The target was the B12-binding domain of the corrinoid protein DSY3155 from Desulfitobacterium hafniense. Its site combined a largely nonpolar helical face with a neighbouring strand and several charged residues.

Target sequence: KGKIVLGTVEGDIHDIGKNITGAMFTAAGYKVIDLGTDIKAEGFVAKAQEVGADIIGASALLTTTMIKQKELIEYLKEKNLRDSYKVLVGGGPTSQVWADEIGADGWAETADDAVELANKILGK

Starting nanobody (VHH) sequence: DVQLVESGGGLVQAGGSLRLSCAASGFTVYDYLMYWGRQAPGKGREWVSGIEAPSDGKAYASSVKGRFTISRDNAKNTLYLQMNNLKPEDTALYYCARVSLEGINGDGVLELHWGQGTQVTVSS

This is the structural model for those sequences.
Amino acid sequence: KGKIVLGTVEGDIHDIGKNITGAMFTAAGYKVIDLGTDIKAEGFVAKAQEVGADIIGASALLTTTMIKQKELIEYLKEKNLRDSYKVLVGGGPTSQVWADEIGADGWAETADDAVELANKILGK
Amino acid sequence: DVQLVESGGGLVQAGGSLRLSCAASGFTVYDYLMYWGRQAPGKGREWVSGIEAPSDGKAYASSVKGRFTISRDNAKNTLYLQMNNLKPEDTALYYCARVSLEGINGDGVLELHWGQGTQVTVSS
Repeated sequence: KGKIVLGTVEGDIHDIGKNITGAMFTAAGYKVIDLGTDIKAEGFVAKAQEVGADIIGASALLTTTMIKQKELIEYLKEKNLRDSYKVLVGGGPTSQVWADEIGADGWAETADDAVELANKILGK
Repeated sequence: DVQLVESGGGLVQAGGSLRLSCAASGFTVYDYLMYWGRQAPGKGREWVSGIEAPSDGKAYASSVKGRFTISRDNAKNTLYLQMNNLKPEDTALYYCARVSLEGINGDGVLELHWGQGTQVTVSS
């Protein structure tokens, strides 16, 4: 179906929304590799390369940790990997405006939205 | 072996209430992230509410927030969903699910176990 690496960004330990989103992806037939919380950009990318992920999903639940989603995208660009992965962002303080500003491939407000977005982005 | 059995569904008038139960065996509900999902005819699965372990953190889909309450009873090993002020659009097959990060091969893959569901029909 597709592989998703999912985690909550560095400095952020909140995971209930991420866990629900992961469960919904799994129910839809995706293989979800859950990194947990407090994950650095390097950690997202290393696991994504290791498993051959299609999507990297990054959650941030604090306004002070949202910048880590931008750092993930910048890290991918620095490594010439930005086109290798679709990046989805979510979490309470995030928005479509924020996703567009940082150059994410999509923003999901809810777990249901995340599944629909993943299906659309991967042509499922 | 892991088993989840939902009950408490039925036909109810709009504005009414129902309490769904999810009896669990083969594991302790307090040890896992548990959630309720629903599926209306001809539609995809929709996440409704989740409850984290061990923190008891609770989350709700925006469409049900303020009307539905998730809870669990560790002595009875049962998950509940109290549904108040029901609307016709709440009509669906409701199912509970257990989320585990079992990492069968040590890779952090999410796994789901869910029940057969219980039908809720809300007439106008």

Numbering ran sequentially along each chain, not by an antibody scheme. All structures and effects described here were predicted by computation, and none was tested experimentally.

At the start, the binder's Leu33, Tyr35 and Trp47 covered target helix residues Asn19, Ile20, Ala23 and Met24, while CDR3 formed backbone hydrogen bonds with Val32 and Asp34 in the target strand. Each variant was built on and compared with the template, the best design so far.

The first variant, E52W with L112W, ranked worse. In the template, Glu52 of CDR2 touched target Ile16 near the like-charged Asp15, and Leu112 of CDR3 rested on target Ala23, Thr26 and Ala27. Two tryptophans may have been too bulky, but no reliable binding pose emerged to show this.

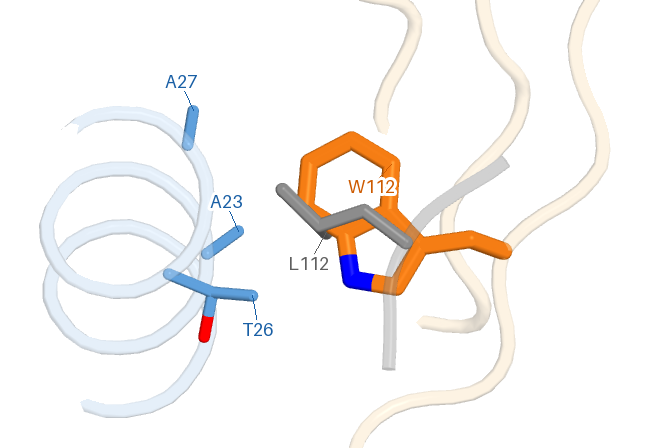
L112W beside Ala23, Thr26 and Ala27, with the old side chain gray, the new one orange and target residues blue. Each close-up shows one of several predicted models, with close polar atoms joined by dashes; the discussion ignores those that don't recur across predictions.

Predicted affinity fell with G108N and L112Y. Gly108 in CDR3 had made a backbone hydrogen bond to target Asp34, and tyrosine replaced Leu112 with a larger, more polar ring. The complex could not be modelled confidently, and neither mutation could be blamed alone.

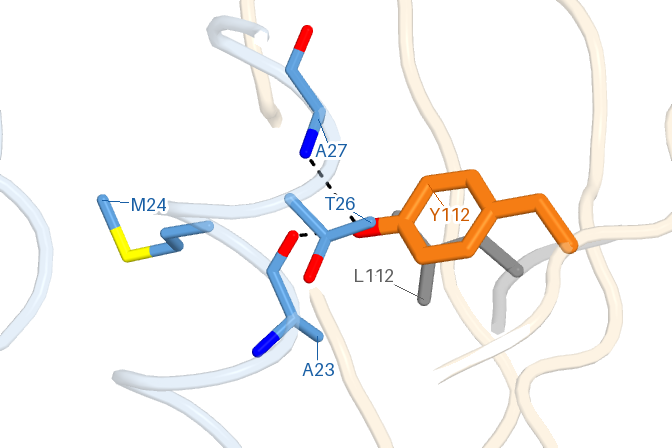
L112Y with target Ala23, Met24, Thr26 and Ala27.

E52K with L110F probably ranked worse. Leu110 in CDR3 had lain against target Gly22, Val32 and Asp34, its backbone bonded to Val32. Lysine should complement target Asp15, so the rigid phenylalanine was a plausible liability, though the pose was uncertain.

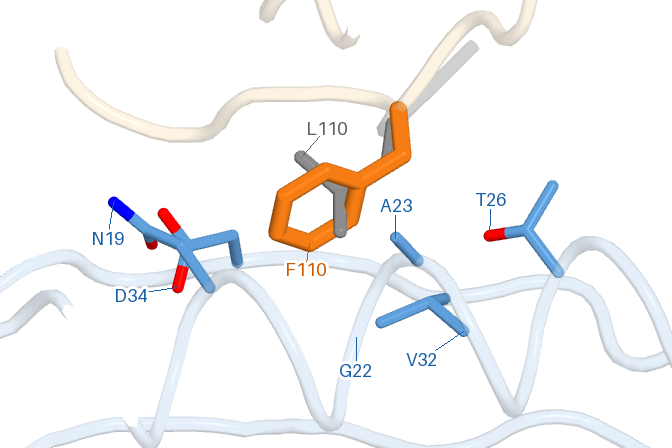
L110F among target residues including Gly22, Val32 and Asp34.

V99F and G108M left the ranking about the same. Both enlarged CDR3 residues: Val99 had only grazed target Ala23, and Gly108 had engaged target Asp34 through its backbone. No dependable structure showed where the added bulk went.

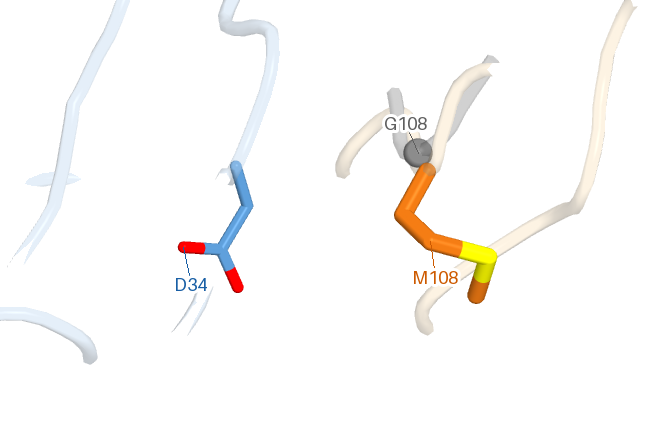
G108M next to target Asp34.

With E52R and E102K, predicted affinity held steady. Arg52 kept the contact with target Ile16 and replaced the like-charge pairing at Asp15 with a salt bridge, while CDR3 position 102 had no steady target contact before or after. The contacts did not explain why better charge matching brought no gain.

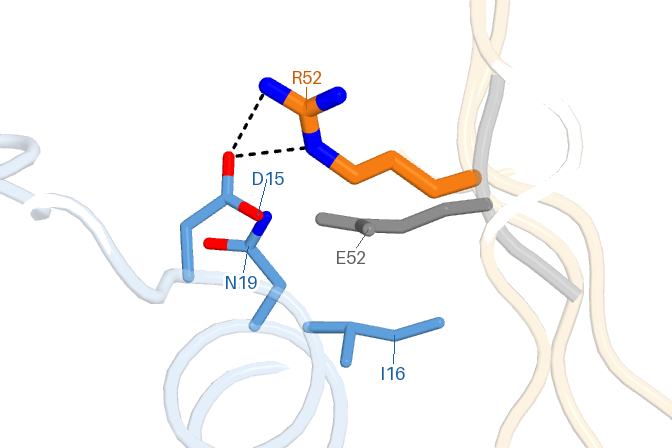
E52R with target Asp15, Ile16 and Asn19.

D107L with L112I was predicted to diminish binding. Asp107 in CDR3 had only brushed target Ile33. Isoleucine is as large as leucine but branches nearer the backbone, so shape may have mattered where position 112 met the helix. Without a trustworthy pose, losing the aspartate remained another possible cause.

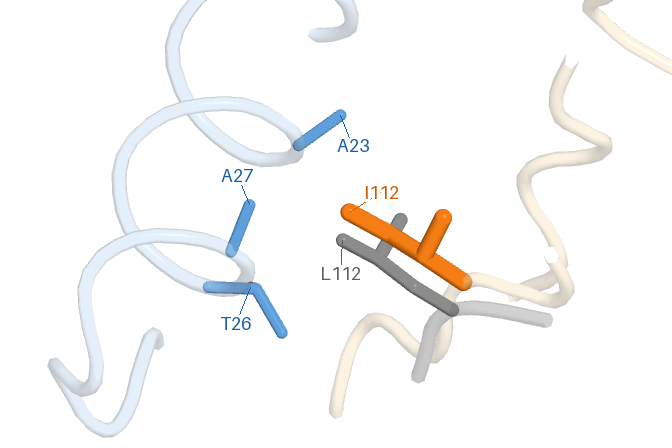
L112I beside target Ala23, Thr26 and Ala27.

The CDR2 pair E52L and A59V ranked level with the template. Both original residues had touched target Ile16. Removing a charge and adding nonpolar surface might suit that neighbour, but the binder could not be placed with confidence.

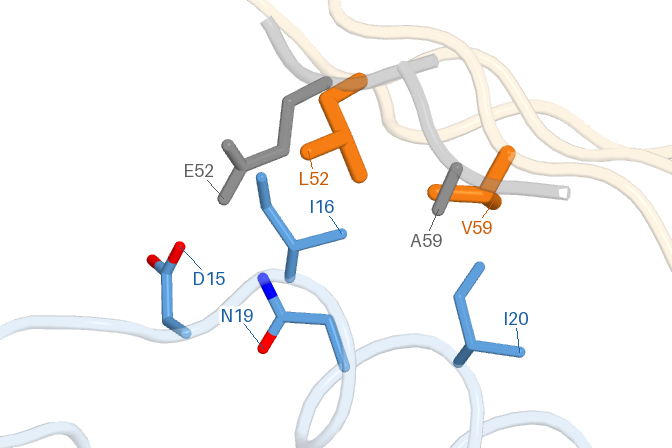
E52L and A59V near target Asp15, Ile16, Asn19 and Ile20.

Combining E52L with L110Y made little difference to predicted affinity. The pose shifted, bringing Leu52 onto target Ile20. Tyr110 spread across the helix and hydrogen-bonded to target Asn19 and Asp34, but lost the backbone bond to Val32. Binder Trp47, Ser62 and Asp107 gained contacts while Val109 left target Lys31, so gains and losses may have cancelled.

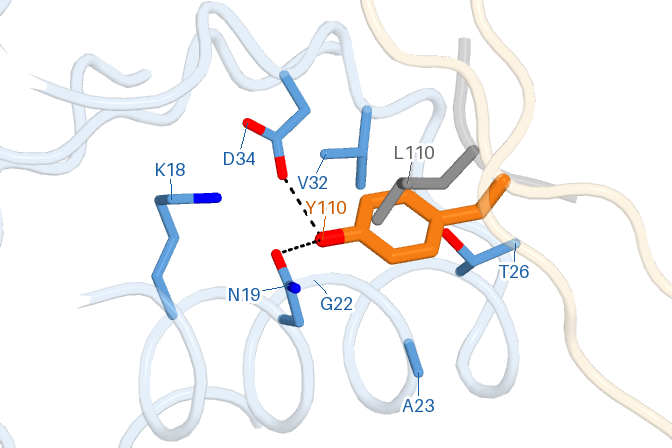
L110Y among target residues including Asn19, Val32 and Asp34.

The ranking barely moved for K58Y with L101Y. In CDR3, Tyr101 preserved leucine's packing against target Asp34 and added hydrogen bonds to it and Asn19. CDR2 position 58 still only skimmed target Ile16. Binder Asp107 reached target Leu35, but Glu52 lost Ile16, perhaps offsetting the new bonds.

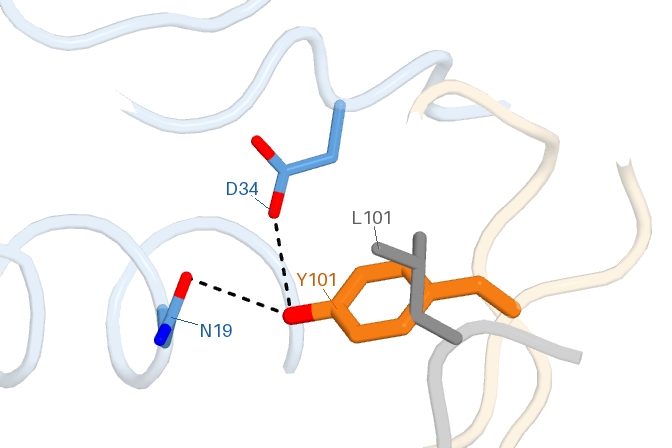
L101Y with target Asn19 and Asp34.

L33V with K58M was predicted to leave binding much as it was. The shorter Val33 in CDR1 retained target Asn19 but no longer reached Ile20, and Met58 found no steady partner. New packing by binder Tyr35, Arg45 and Trp47, on target Met24, Ala27 and Ala111 respectively, may have compensated.

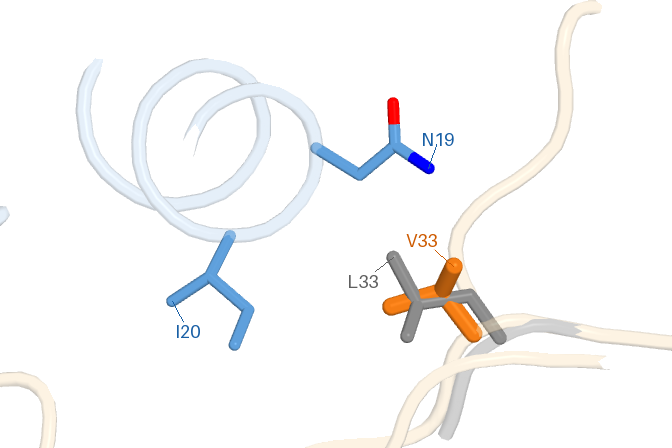
L33V beside target Asn19 and Ile20.

D107Q and G108H ranked alongside the template. Gln107 settled against target Ile33 and Val51, where aspartate had made scant contact, and His108 kept the backbone bond to target Asp34. Position 108 could therefore accommodate a sizeable side chain, although the variant's extra packing brought no clear benefit.

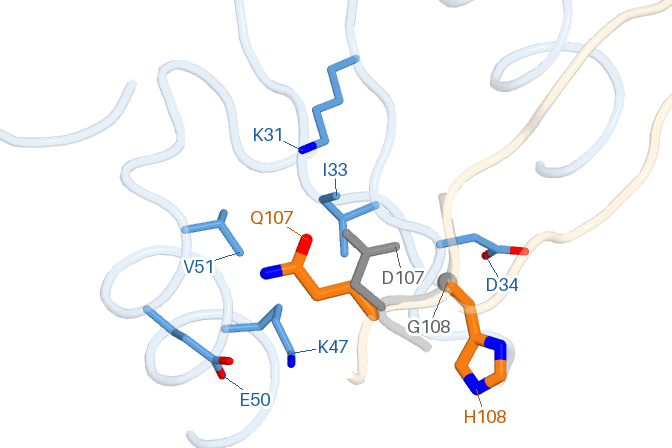
D107Q and G108H near target Ile33, Asp34 and Val51.

For V99M with L110Y, predicted affinity fell. Both put larger side chains near the target helix, and no reliable pose resulted. Tyr110 had been tolerated alongside Leu52, which suggested trouble from Met99, near target Ala23, or from the combination.

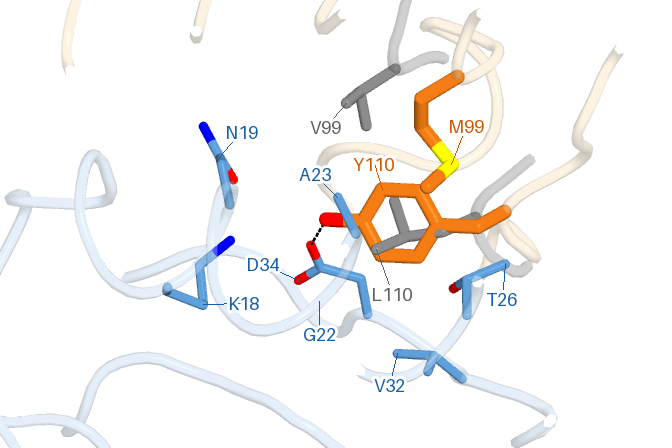
L110Y and V99M with target residues including Gly22, Ala23 and Val32.

E52L with L112F ranked worse. Its contacts could not be assigned, but Leu52 had appeared in two neutral variants, whereas every variant replacing Leu112 had lost ground. The patch at target Ala23, Thr26 and Ala27 seemed to prefer leucine.

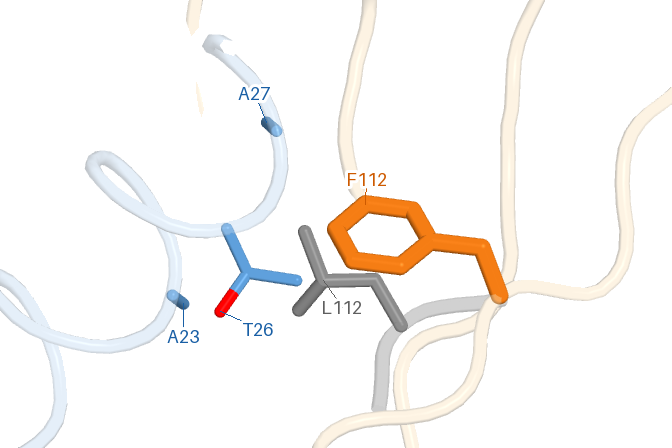
L112F beside target Ala23, Thr26 and Ala27.

Together, G50Y and L101Y were predicted to diminish binding. Gly50 in CDR2 had been just within reach of target Ile20. Since Tyr101 had been tolerated earlier, crowding by a ring at position 50 was the likelier cause, though the modelled complex was too uncertain to confirm it.

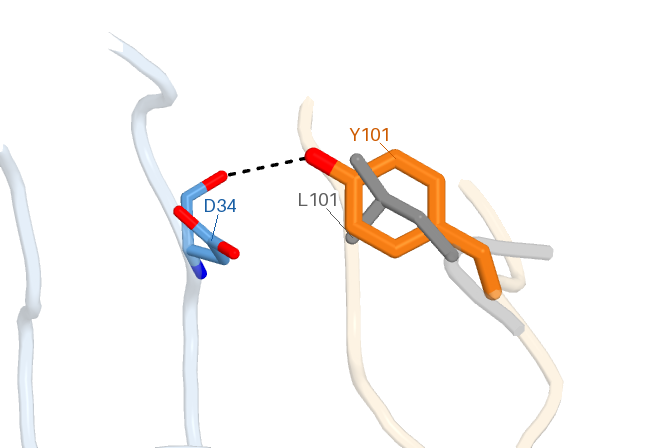
L101Y next to target Asp34.

E52V with V99W lowered predicted affinity. Valine removed the acid near target Asp15, while tryptophan greatly enlarged a residue close to Ala23. No convincing pose was found, and size alone was an incomplete explanation, because the Phe99 variant had held its rank.

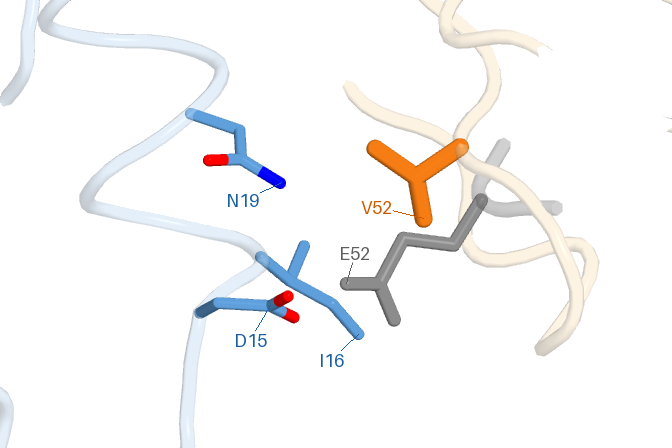
E52V with target Asp15, Ile16 and Asn19.

L101K with L110I ranked better and replaced the starting design as the template. Ile110 retained leucine's packing and its backbone bond to target Val32, and also reached Thr26. Lys101 only brushed target Asn19 and Asp34, where leucine had packed against the latter. A closer fit at 110 or a positive charge near Asp34 could have helped, but the two were not separated.

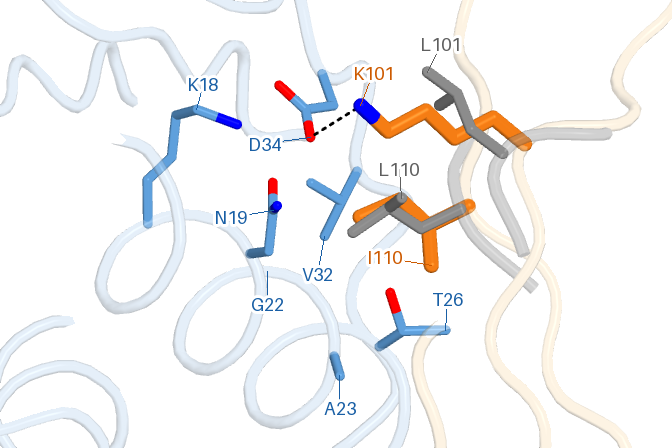
L110I and L101K among target residues including Asn19, Thr26, Val32 and Asp34.

Predicted affinity rose sharply with G57E and G108R, and both were carried forward. Arg108 kept the backbone bond to target Asp34 and added packing and a salt bridge there, while Glu57 in CDR2 leaned on target Ile16, which glycine had scarcely met. Binder Ala59 and Asp107 gained packing and Lys101 hydrogen-bonded to target Asn19, although Ile110 lost Thr26. Charge pairing would explain why variants with Asn, Met or His at 108 had not improved, but Glu57 may have shared the credit.

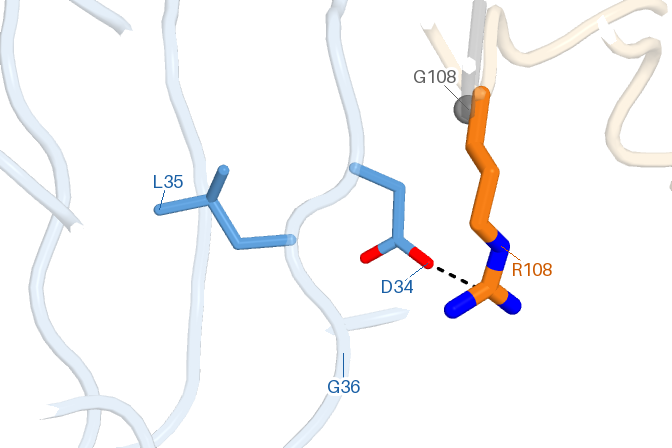
G108R with target Asp34, Leu35 and Gly36.

E52K with P54N was predicted to boost binding, and both mutations joined the template. Lys52 gave up glutamate's packing on target Ile16 and hydrogen bond to Asn19 for a salt bridge with Asp15. Binder Leu33 gained contact with Ile16 as Glu57 lost it. Charge reversal was a plausible contributor, but earlier Lys52 and Arg52 variants had not improved, so context seemed to matter. Position 54 had no steady target contact either way, though removing proline might have relaxed CDR2.

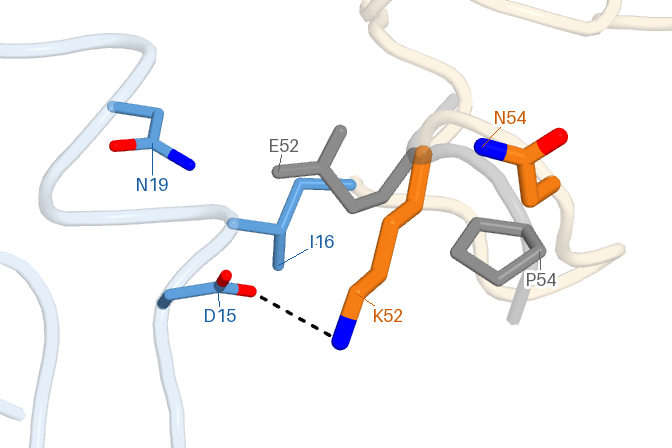
E52K and P54N with target Asp15, Ile16 and Asn19.

This variant was the best overall and ranked far better than the start, carrying E52K, P54N, G57E, L101K, G108R and L110I in a confidently predicted complex.

Final sequence: DVQLVESGGGLVQAGGSLRLSCAASGFTVYDYLMYWGRQAPGKGREWVSGIKANSDEKAYASSVKGRFTISRDNAKNTLYLQMNNLKPEDTALYYCARVSKEGINGDRVIELHWGQGTQVTVSS

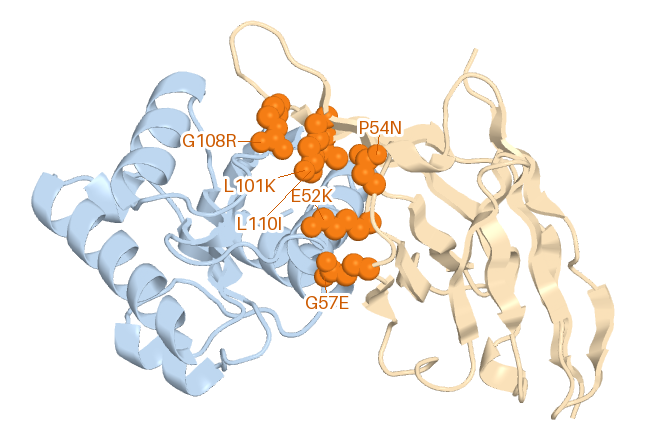
The final complex, with the target pale blue, the binder pale orange and side chains that differ from the start as orange spheres.

Overall, the predictions favored a nonpolar cover for the target helix, flanked by positive charges. Binder Leu33, Tyr35, Trp47, Ala59 and Val99 supplied aliphatic and aromatic packing along the helix from target Ile16 to Met24. Ile110 spanned helix and strand, Leu112 covered target Ala23, Thr26 and Ala27, and Val109 lay against target Lys31. The backbone at binder positions 108 and 110 held the strand through hydrogen bonds.

The preferred charges were Lys52 facing target Asp15, Lys101 and Arg108 facing target Asp34, and the acidic Asp107 facing target Lys47. The match remained imperfect, since Lys101 also lay near target Lys18 and Asp107 near target Glu50. The predictions argued against replacing Leu112, against tyrosine at 50 and against tryptophan at 52 or 99, and variants with aromatic rings at 101 or 110 offered no advantage. Because the mutations came in pairs, these preferences were better supported as combinations than as rules for single positions.